The target is the bacterial addiction module toxin RelE: MLTIAEVPEYIRRAEKLLTEAERREILDYLAANPKAGDIMEGTGGVRKLRWGRQSRGKSGGVRIIYYFHSDLMPLYLLTMFAKNERANLSRAERNELAGLVDMLVAAWLDR

The starting design is an 88-residue minibinder: QKLNSNIDYYFYPYFIFFDKNGKIIYSLVGEDYKVSKDMTKEEAKELLKKIAKEEKDPKKIIIEENDAINKKGEPFTVIALFIFKKYR

Folding the sequences together gives this model.
Amino acid sequence: MLTIAEVPEYIRRAEKLLTEAERREILDYLAANPKAGDIMEGTGGVRKLRWGRQSRGKSGGVRIIYYFHSDLMPLYLLTMFAKNERANLSRAERNELAGLVDMLVAAWLDR
Amino acid sequence: QKLNSNIDYYFYPYFIFFDKNGKIIYSLVGEDYKVSKDMTKEEAKELLKKIAKEEKDPKKIIIEENDAINKKGEPFTVIALFIFKKYR
């Protein structure tokens, strides 16, 4: 059983891009499959999950950006973007995520 | 310890990170709130209390202050707000 945290940027984008039902589907899926997303290079282990939206058909997918370490800390939902909005995060954005993840791990695990 | 791993919750975290000198390193409070570079820890707690008051129908609200050490061995403090929500 996993605890899931939604950070403010994730919430803002989820409210814009997804129905409430789709948000719950993502939570249920990630609780059962926390390693499903592919690790993004240069992020310290942040994952990208490709997700299809029911309301948009196959071309309307989103990308869920999240961090999962273990059941010792929450799974962090960090941001998302629509497939047609952008292809990937920039190197600067990936470096920022790596720094954030380092601090989250320290605050939760290295006390 | 800080999280009850036996509770099937999800939550919204808000974080403000301070270096050893009491200066803000990073904040994760969303676009609707502004964090000044010179904000003190006490002012950060008041901002987080304001954010908490604006949340509708929380199951539980926790504000914590914790010290930790980053990968480089540098101490930092995180002031965190956790807003717990009903999962279903």

The site centres on RelE's strand from Leu2 to Glu6, which pairs with the binder's first strand through backbone hydrogen bonds. One nearby target helix presents Arg24, Leu27 and Asp28. Another offers a hydrophobic stretch of Leu100, Met103, Leu104 and Trp108, bordered by the acidic Glu96 and Asp102. All structures and outcomes here are predictions, with no affinity measurements behind them.

## Trial 1: Y9L

Y9L scores far above the starting design and is carried forward. In the binder's first strand, Tyr9 only grazes target Leu2, Thr3 and Ile4. Leu9 rests against Thr3 and forms a backbone hydrogen bond with Ile4, while binder Tyr87 gains a hydrogen bond to the backbone of target Arg24. The smaller side chain may let the two strands settle closer together.

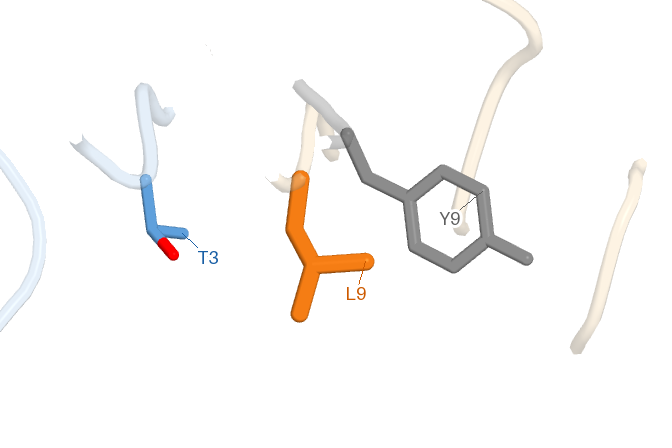
Y9L beside target Thr3, with the old side chain gray, the new one orange and target residues blue. Dashes in these pictures mark polar contacts in a single prediction; only those that persist from model to model count as bonds in the text.

## Trial 2: P13R

With P13R, the binder scores below the best design so far. Its first-strand Pro13 fits against target Ala5, Glu6, Val7 and Tyr76. Arginine hydrogen-bonds to Tyr76, pairs its backbone with Glu6 and reaches target Trp108, but gives up Ala5 and Val7. The compact ring seems to suit this spot better than added polar bonds do, and proline stays.

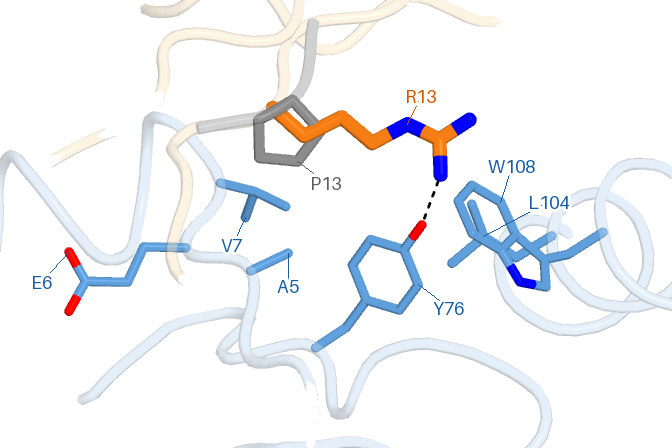
P13R among target Ala5, Glu6, Val7, Tyr76 and Trp108.

## Trial 3: F82I

F82I scores below the best design so far and is dropped. Phe82, in the binder's fourth strand, lies against target Trp108, which isoleucine hardly reaches. Both side chains are hydrophobic, so the loss probably reflects the length and flat face of the aromatic ring.

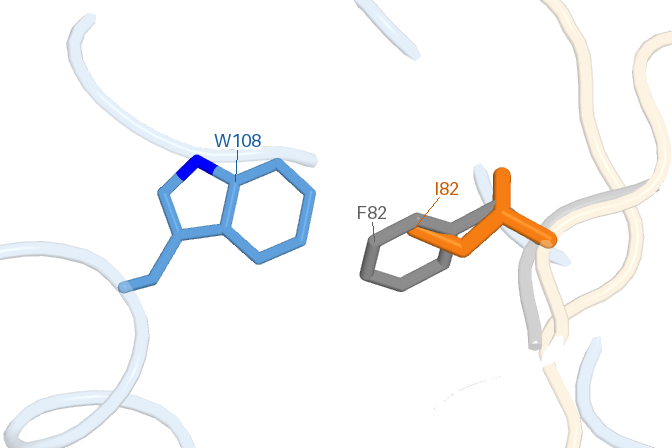
F82I next to target Trp108.

## Trial 4: F11H, F17Q and E64T

Together, F11H, F17Q and E64T score far below the best design so far, and none is kept. Binder Phe11 had covered target Thr3, Ala5, Pro74 and Trp108, and binder Phe17 target Leu100 and Met103, while the binder's Glu64 had no stable partner. The variant cannot be placed reliably on RelE, so its contacts are unknown. Making two hydrophobic interface residues polar is a plausible cause.

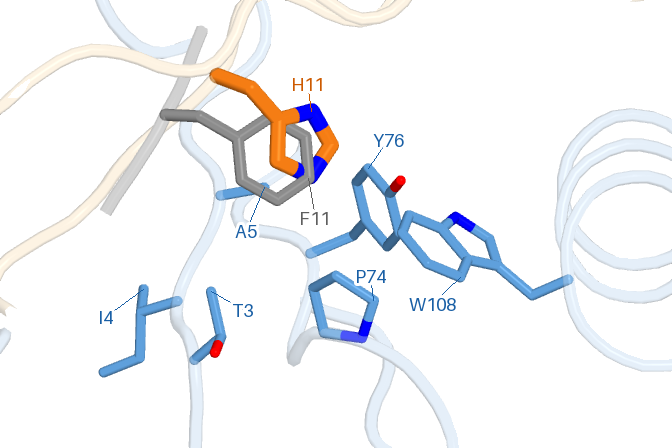
F11H with target Thr3, Ala5, Pro74 and Trp108.

## Trial 5: L3K and N66K

The pair L3K and N66K scores above the best design so far, and both edits are carried forward. Binder position 3, in a loop, makes no lasting contact before or after. In the third strand, Lys66 lies against target Trp108, where Asn66 had no steady contact. Binder Val78 also joins Trp108, and binder Asn6 meets target Ala32. Lysine's long hydrocarbon stem suits an aromatic face, which may explain the gain, although neither edit is tested alone.

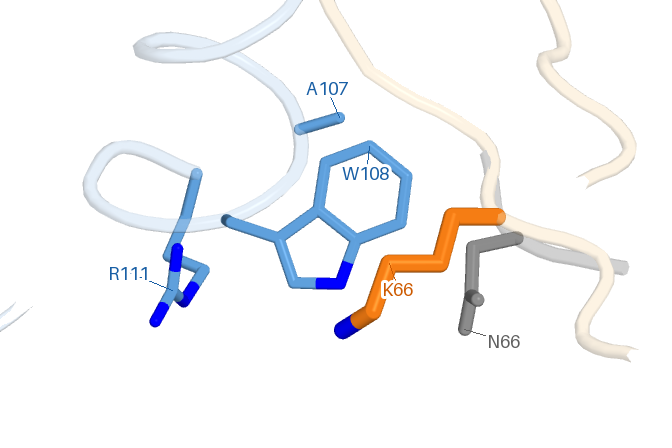
N66K near target Ala107, Trp108 and Arg111.

## Trial 6: N6I, N70R and F82I

Combining N6I, N70R and F82I gives a design that scores below the best so far and is set aside. In a binder loop, Ile6 preserves asparagine's contacts with target Leu2, Ala31 and Ala32. In the third strand, Arg70 turns a faint contact with target Asp102 into a salt bridge and leans on target Met103. Binder Ile82, however, loses target Trp108. Since F82I is unfavorable alone, it likely contributes here and could mask a benefit from the salt bridge.

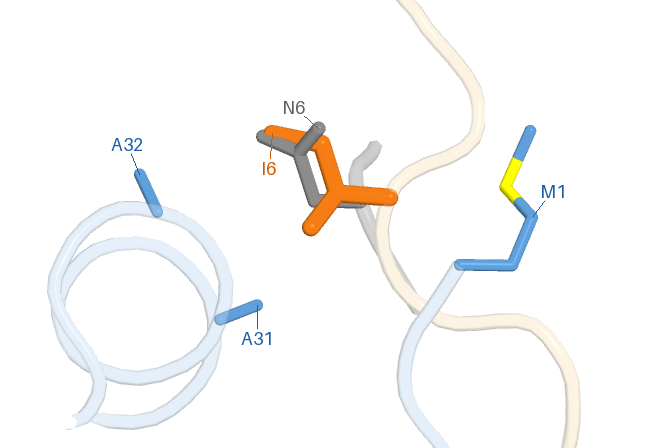
N6I alongside target Met1, Ala31 and Ala32.

## Trial 7: R88H

R88H scores about level with the best design so far, so Arg88 remains. This last residue of the binder hydrogen-bonds to target Arg24 through its backbone, and histidine does the same. A main-chain bond can survive a side-chain swap, which probably accounts for the tolerance.

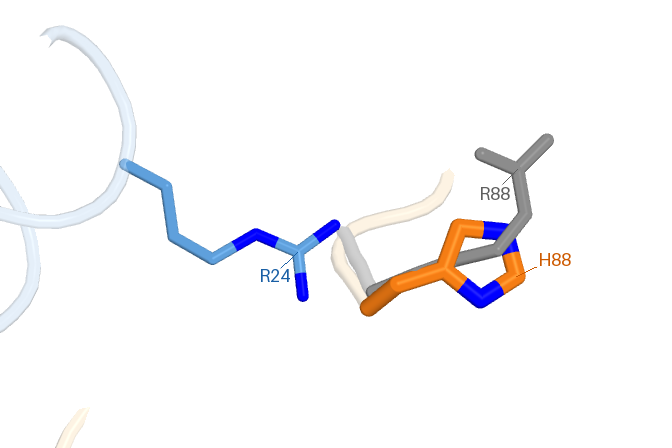
R88H beside target Arg24.

## Trial 8: F17M

The F17M variant scores below the best design so far and is discarded. Phe17, in the binder's first strand, spans target Leu100 and Met103, whereas methionine holds only Met103. Binder Phe15 also loses target Trp108, and binder Phe76 target Ala107. A broad, rigid ring appears to cover this helix better than a flexible chain.

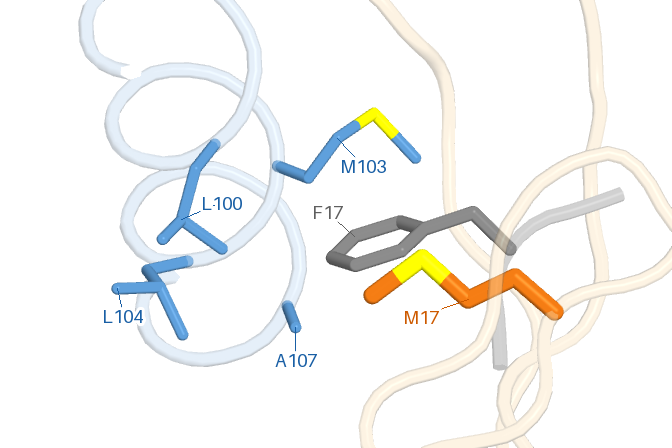
F17M facing target Leu100, Met103, Leu104 and Ala107.

## Trial 9: F17I, Y26F and Y87R

With F17I, Y26F and Y87R, the binder scores far below the best design so far, which stands. Binder Ile17 misses target Leu100, as methionine did. In the second strand, Phe26 keeps tyrosine's contacts with target Glu96 and Leu100 and adds Met103. In the binder's final loop, Tyr87 had rested on target Arg24 and Leu27 and hydrogen-bonded to Asp28 and the Arg24 backbone; arginine retains only Leu27. The losses at binder positions 17 and 87 are the likelier causes, in unknown proportion.

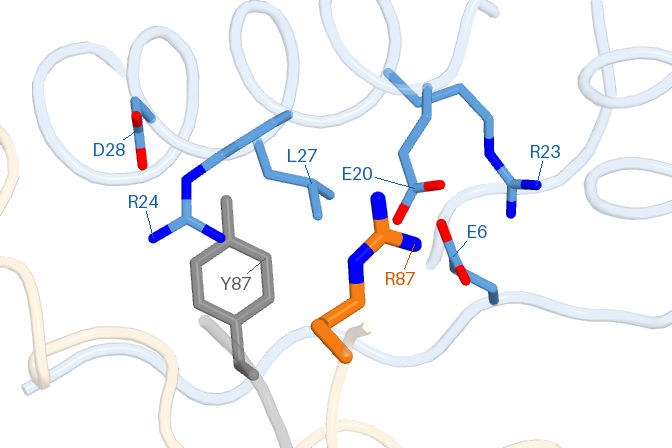
Y87R with target Arg23, Arg24, Leu27 and Asp28.

## Trial 10: L9K, F11I and Y26K

L9K, F11I and Y26K together score above the best design so far, and all are carried forward. Binder Lys9 keeps leucine's contact with target Thr3 and its backbone bond to Ile4. Binder Ile11 gives up target Pro74 but still covers Thr3 and Ala5 and pairs with Ile4 and Glu6. Binder Lys26 stays on target Leu100 and forms a salt bridge with Glu96, which tyrosine simply lay against. Lysine suits this border between hydrophobic and acidic surface, though the gain cannot be assigned to one edit.

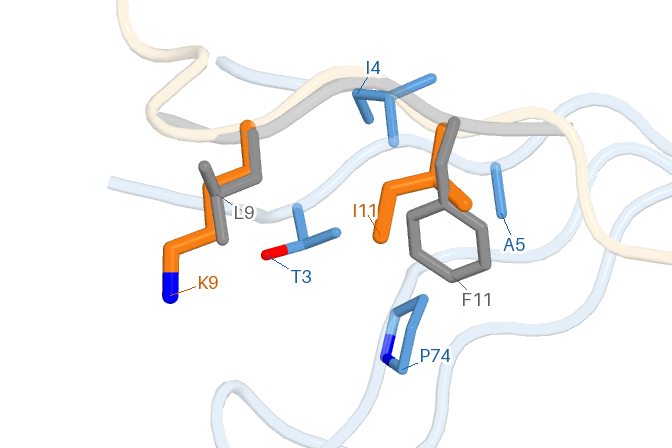
F11I and L9K along target Thr3, Ile4 and Ala5, with Pro74.

## Trial 11: F82P

F82P scores below the best design so far, and phenylalanine stays. Proline loses the ring's contact with target Trp108, and a hydrogen bond from binder Glu64 to that tryptophan also disappears. Proline can disturb a strand, but isoleucine falls short here too, so lost packing against Trp108 is the simpler shared explanation.

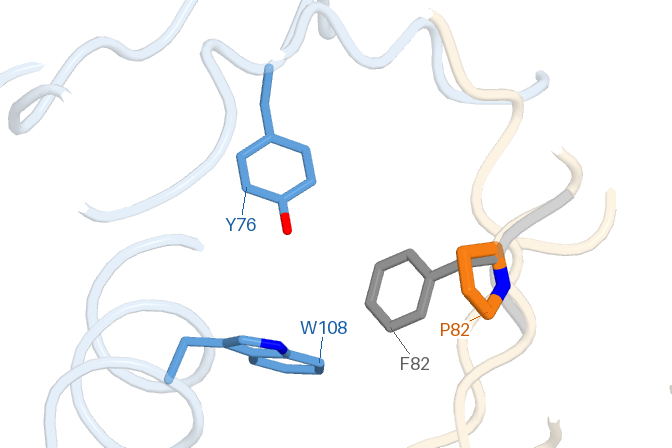
F82P near target Tyr76 and Trp108.

## Trial 12: K9R, Y12T and E64D

The set K9R, Y12T and E64D scores roughly even with the best design so far and is not adopted. Binder Arg9 retains lysine's contacts and adds a backbone bond with target Leu2. Binder Thr12 keeps target Ile11 but trades Glu6 for Pro8. In the third strand, the shorter Asp64 loses glutamate's hydrogen bond to target Trp108. These changes may cancel, or each may matter little.

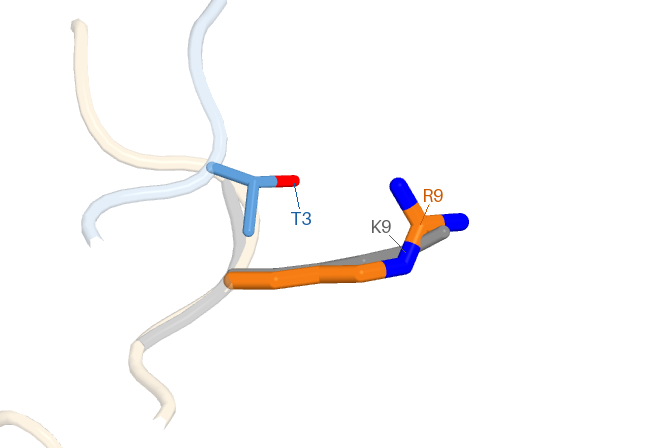
K9R next to target Thr3.

## Trial 13: I11L and F15W

With I11L and F15W, the binder scores about the same as the best design so far, and neither is kept. In its first strand, Leu11 reproduces isoleucine's contacts, while Trp15 adds target Val7 to phenylalanine's partners Tyr76, Leu104 and Trp108. Binder Lys26 slips off target Leu100. In this pairing, the larger ring brings no net advantage.

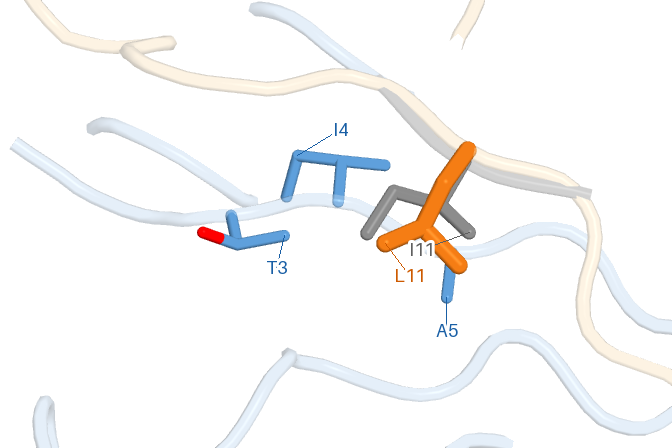
I11L against target Thr3, Ile4 and Ala5.

## Trial 14: S5N and F15Q

S5N and F15Q score on a par with the best design so far, which stays unchanged. Binder loop position 5 only brushes RelE either way. Binder Gln15 exchanges phenylalanine's packing against target Tyr76, Leu104 and Trp108 for a hydrogen bond to Tyr76. Meanwhile binder Phe17, Ile25 and Lys66 pick up target Leu104, Met103 and Ala107, respectively. These new contacts may compensate for the missing ring.

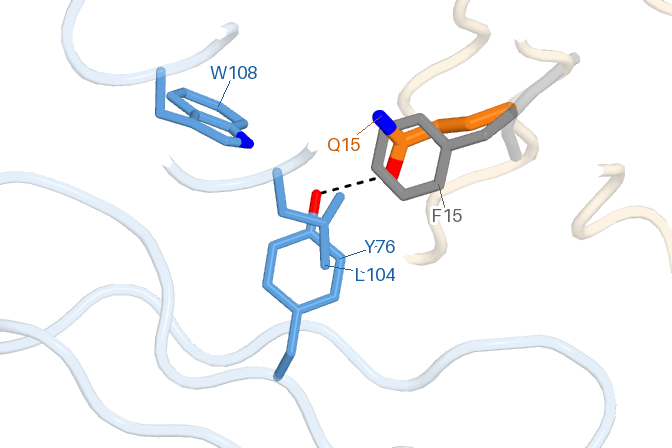
F15Q among target Tyr76, Leu104 and Trp108.

## Trial 15: R88K

R88K scores neither clearly above nor below the best design so far, and arginine is retained. Lysine preserves the charge at the binder's end but loses the backbone hydrogen bond to target Arg24, which it only skims. Even that bond, then, seems to contribute little.

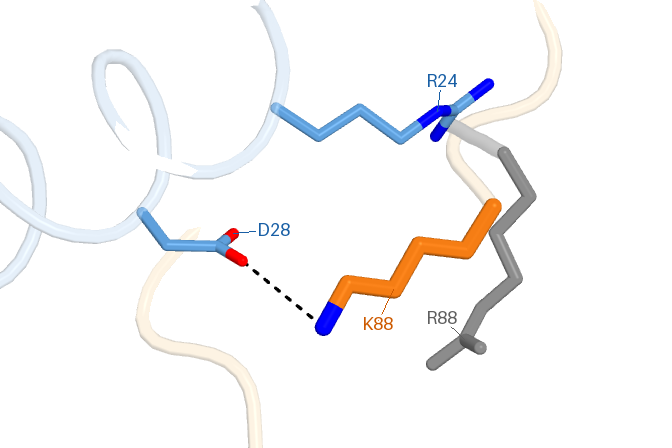
R88K near target Arg24 and Asp28.

## Trial 16: I7S, I11Y and F15N

The design with I7S, I11Y and F15N scores far below the best so far and is dropped. In a binder loop, Ile7 had nestled among target Ile4, Leu27 and Ala31; serine makes no stable contact. Binder Asn15 loses phenylalanine's packing without gaining glutamine's bond to target Tyr76, perhaps because it is shorter. Binder Tyr11 maintains the strand pairing and reaches target Pro74, but binder Asn6 loses its backbone bond to target Leu2. Removing two hydrophobic anchors at once probably drives the decline.

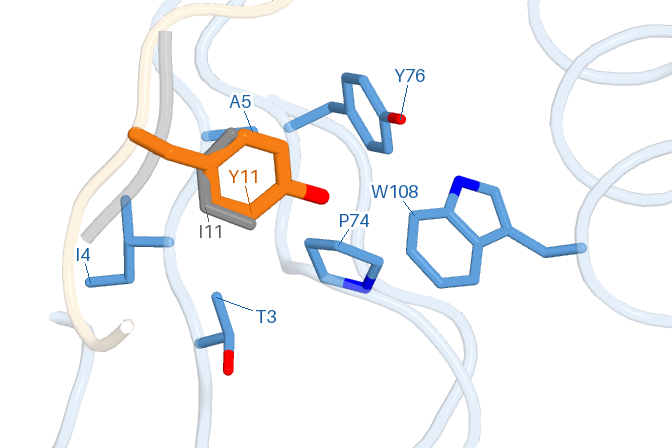
I11Y with target Thr3, Ile4, Ala5 and Pro74.

## Trial 17: G30P

G30P scores about level with the best design so far and is not carried forward. In this binder loop, proline settles against target Pro8, which glycine scarcely meets. The neighboring binder Glu31 loses its packing against target Arg12 but also moves away from the like charge of target Glu9. The effects may offset one another.

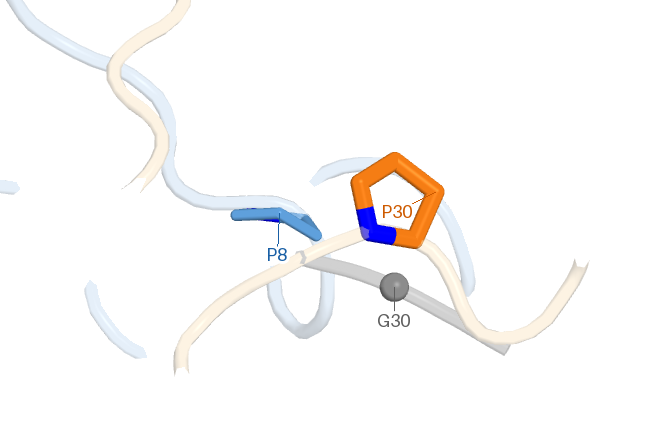
G30P beside target Pro8.

## The final design

The best design overall comes from trial 10 and scores far above the start, from which it differs by L3K, Y9K, F11I, Y26K and N66K.

Its sequence is: QKKNSNIDKYIYPYFIFFDKNGKIIKSLVGEDYKVSKDMTKEEAKELLKKIAKEEKDPKKIIIEEKDAINKKGEPFTVIALFIFKKYR

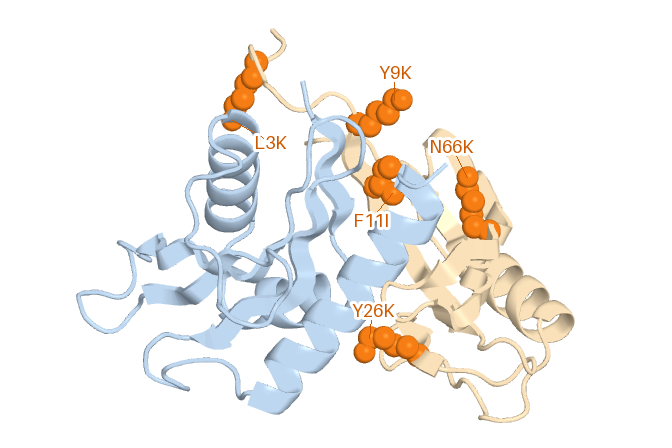
The final complex, with RelE pale blue, the binder pale orange and side chains that differ from the start as orange spheres.

## What RelE wants from a binder

The predictions favor a binder strand paired with target Leu2 to Glu6. Leucine does far better than tyrosine at binder position 9, and lysine or arginine also preserves the pairing. Isoleucine or leucine serves at position 11, and proline is preferred to arginine at 13.

Along RelE's hydrophobic helix, predicted binding is best with phenylalanine at binder position 17, covering target Leu100 and Met103, and at 82, against target Trp108. Binder lysines at 26 and 66, meeting target Glu96 and Trp108, belong to favored combinations. At the helix bearing target Leu27, the binder's hydrophobic Ile7 and its aromatic, hydrogen-bonding Tyr87 look worth keeping, though that evidence also comes from grouped edits.

Binder positions 30 and 88 tolerate the changes tried, and position 15 appears to accept either an aromatic ring or a glutamine that reaches target Tyr76. The predictions argue against replacing the rings at binder positions 17 and 82, even with other hydrophobic residues, and strongly against making several hydrophobic contact residues polar at once.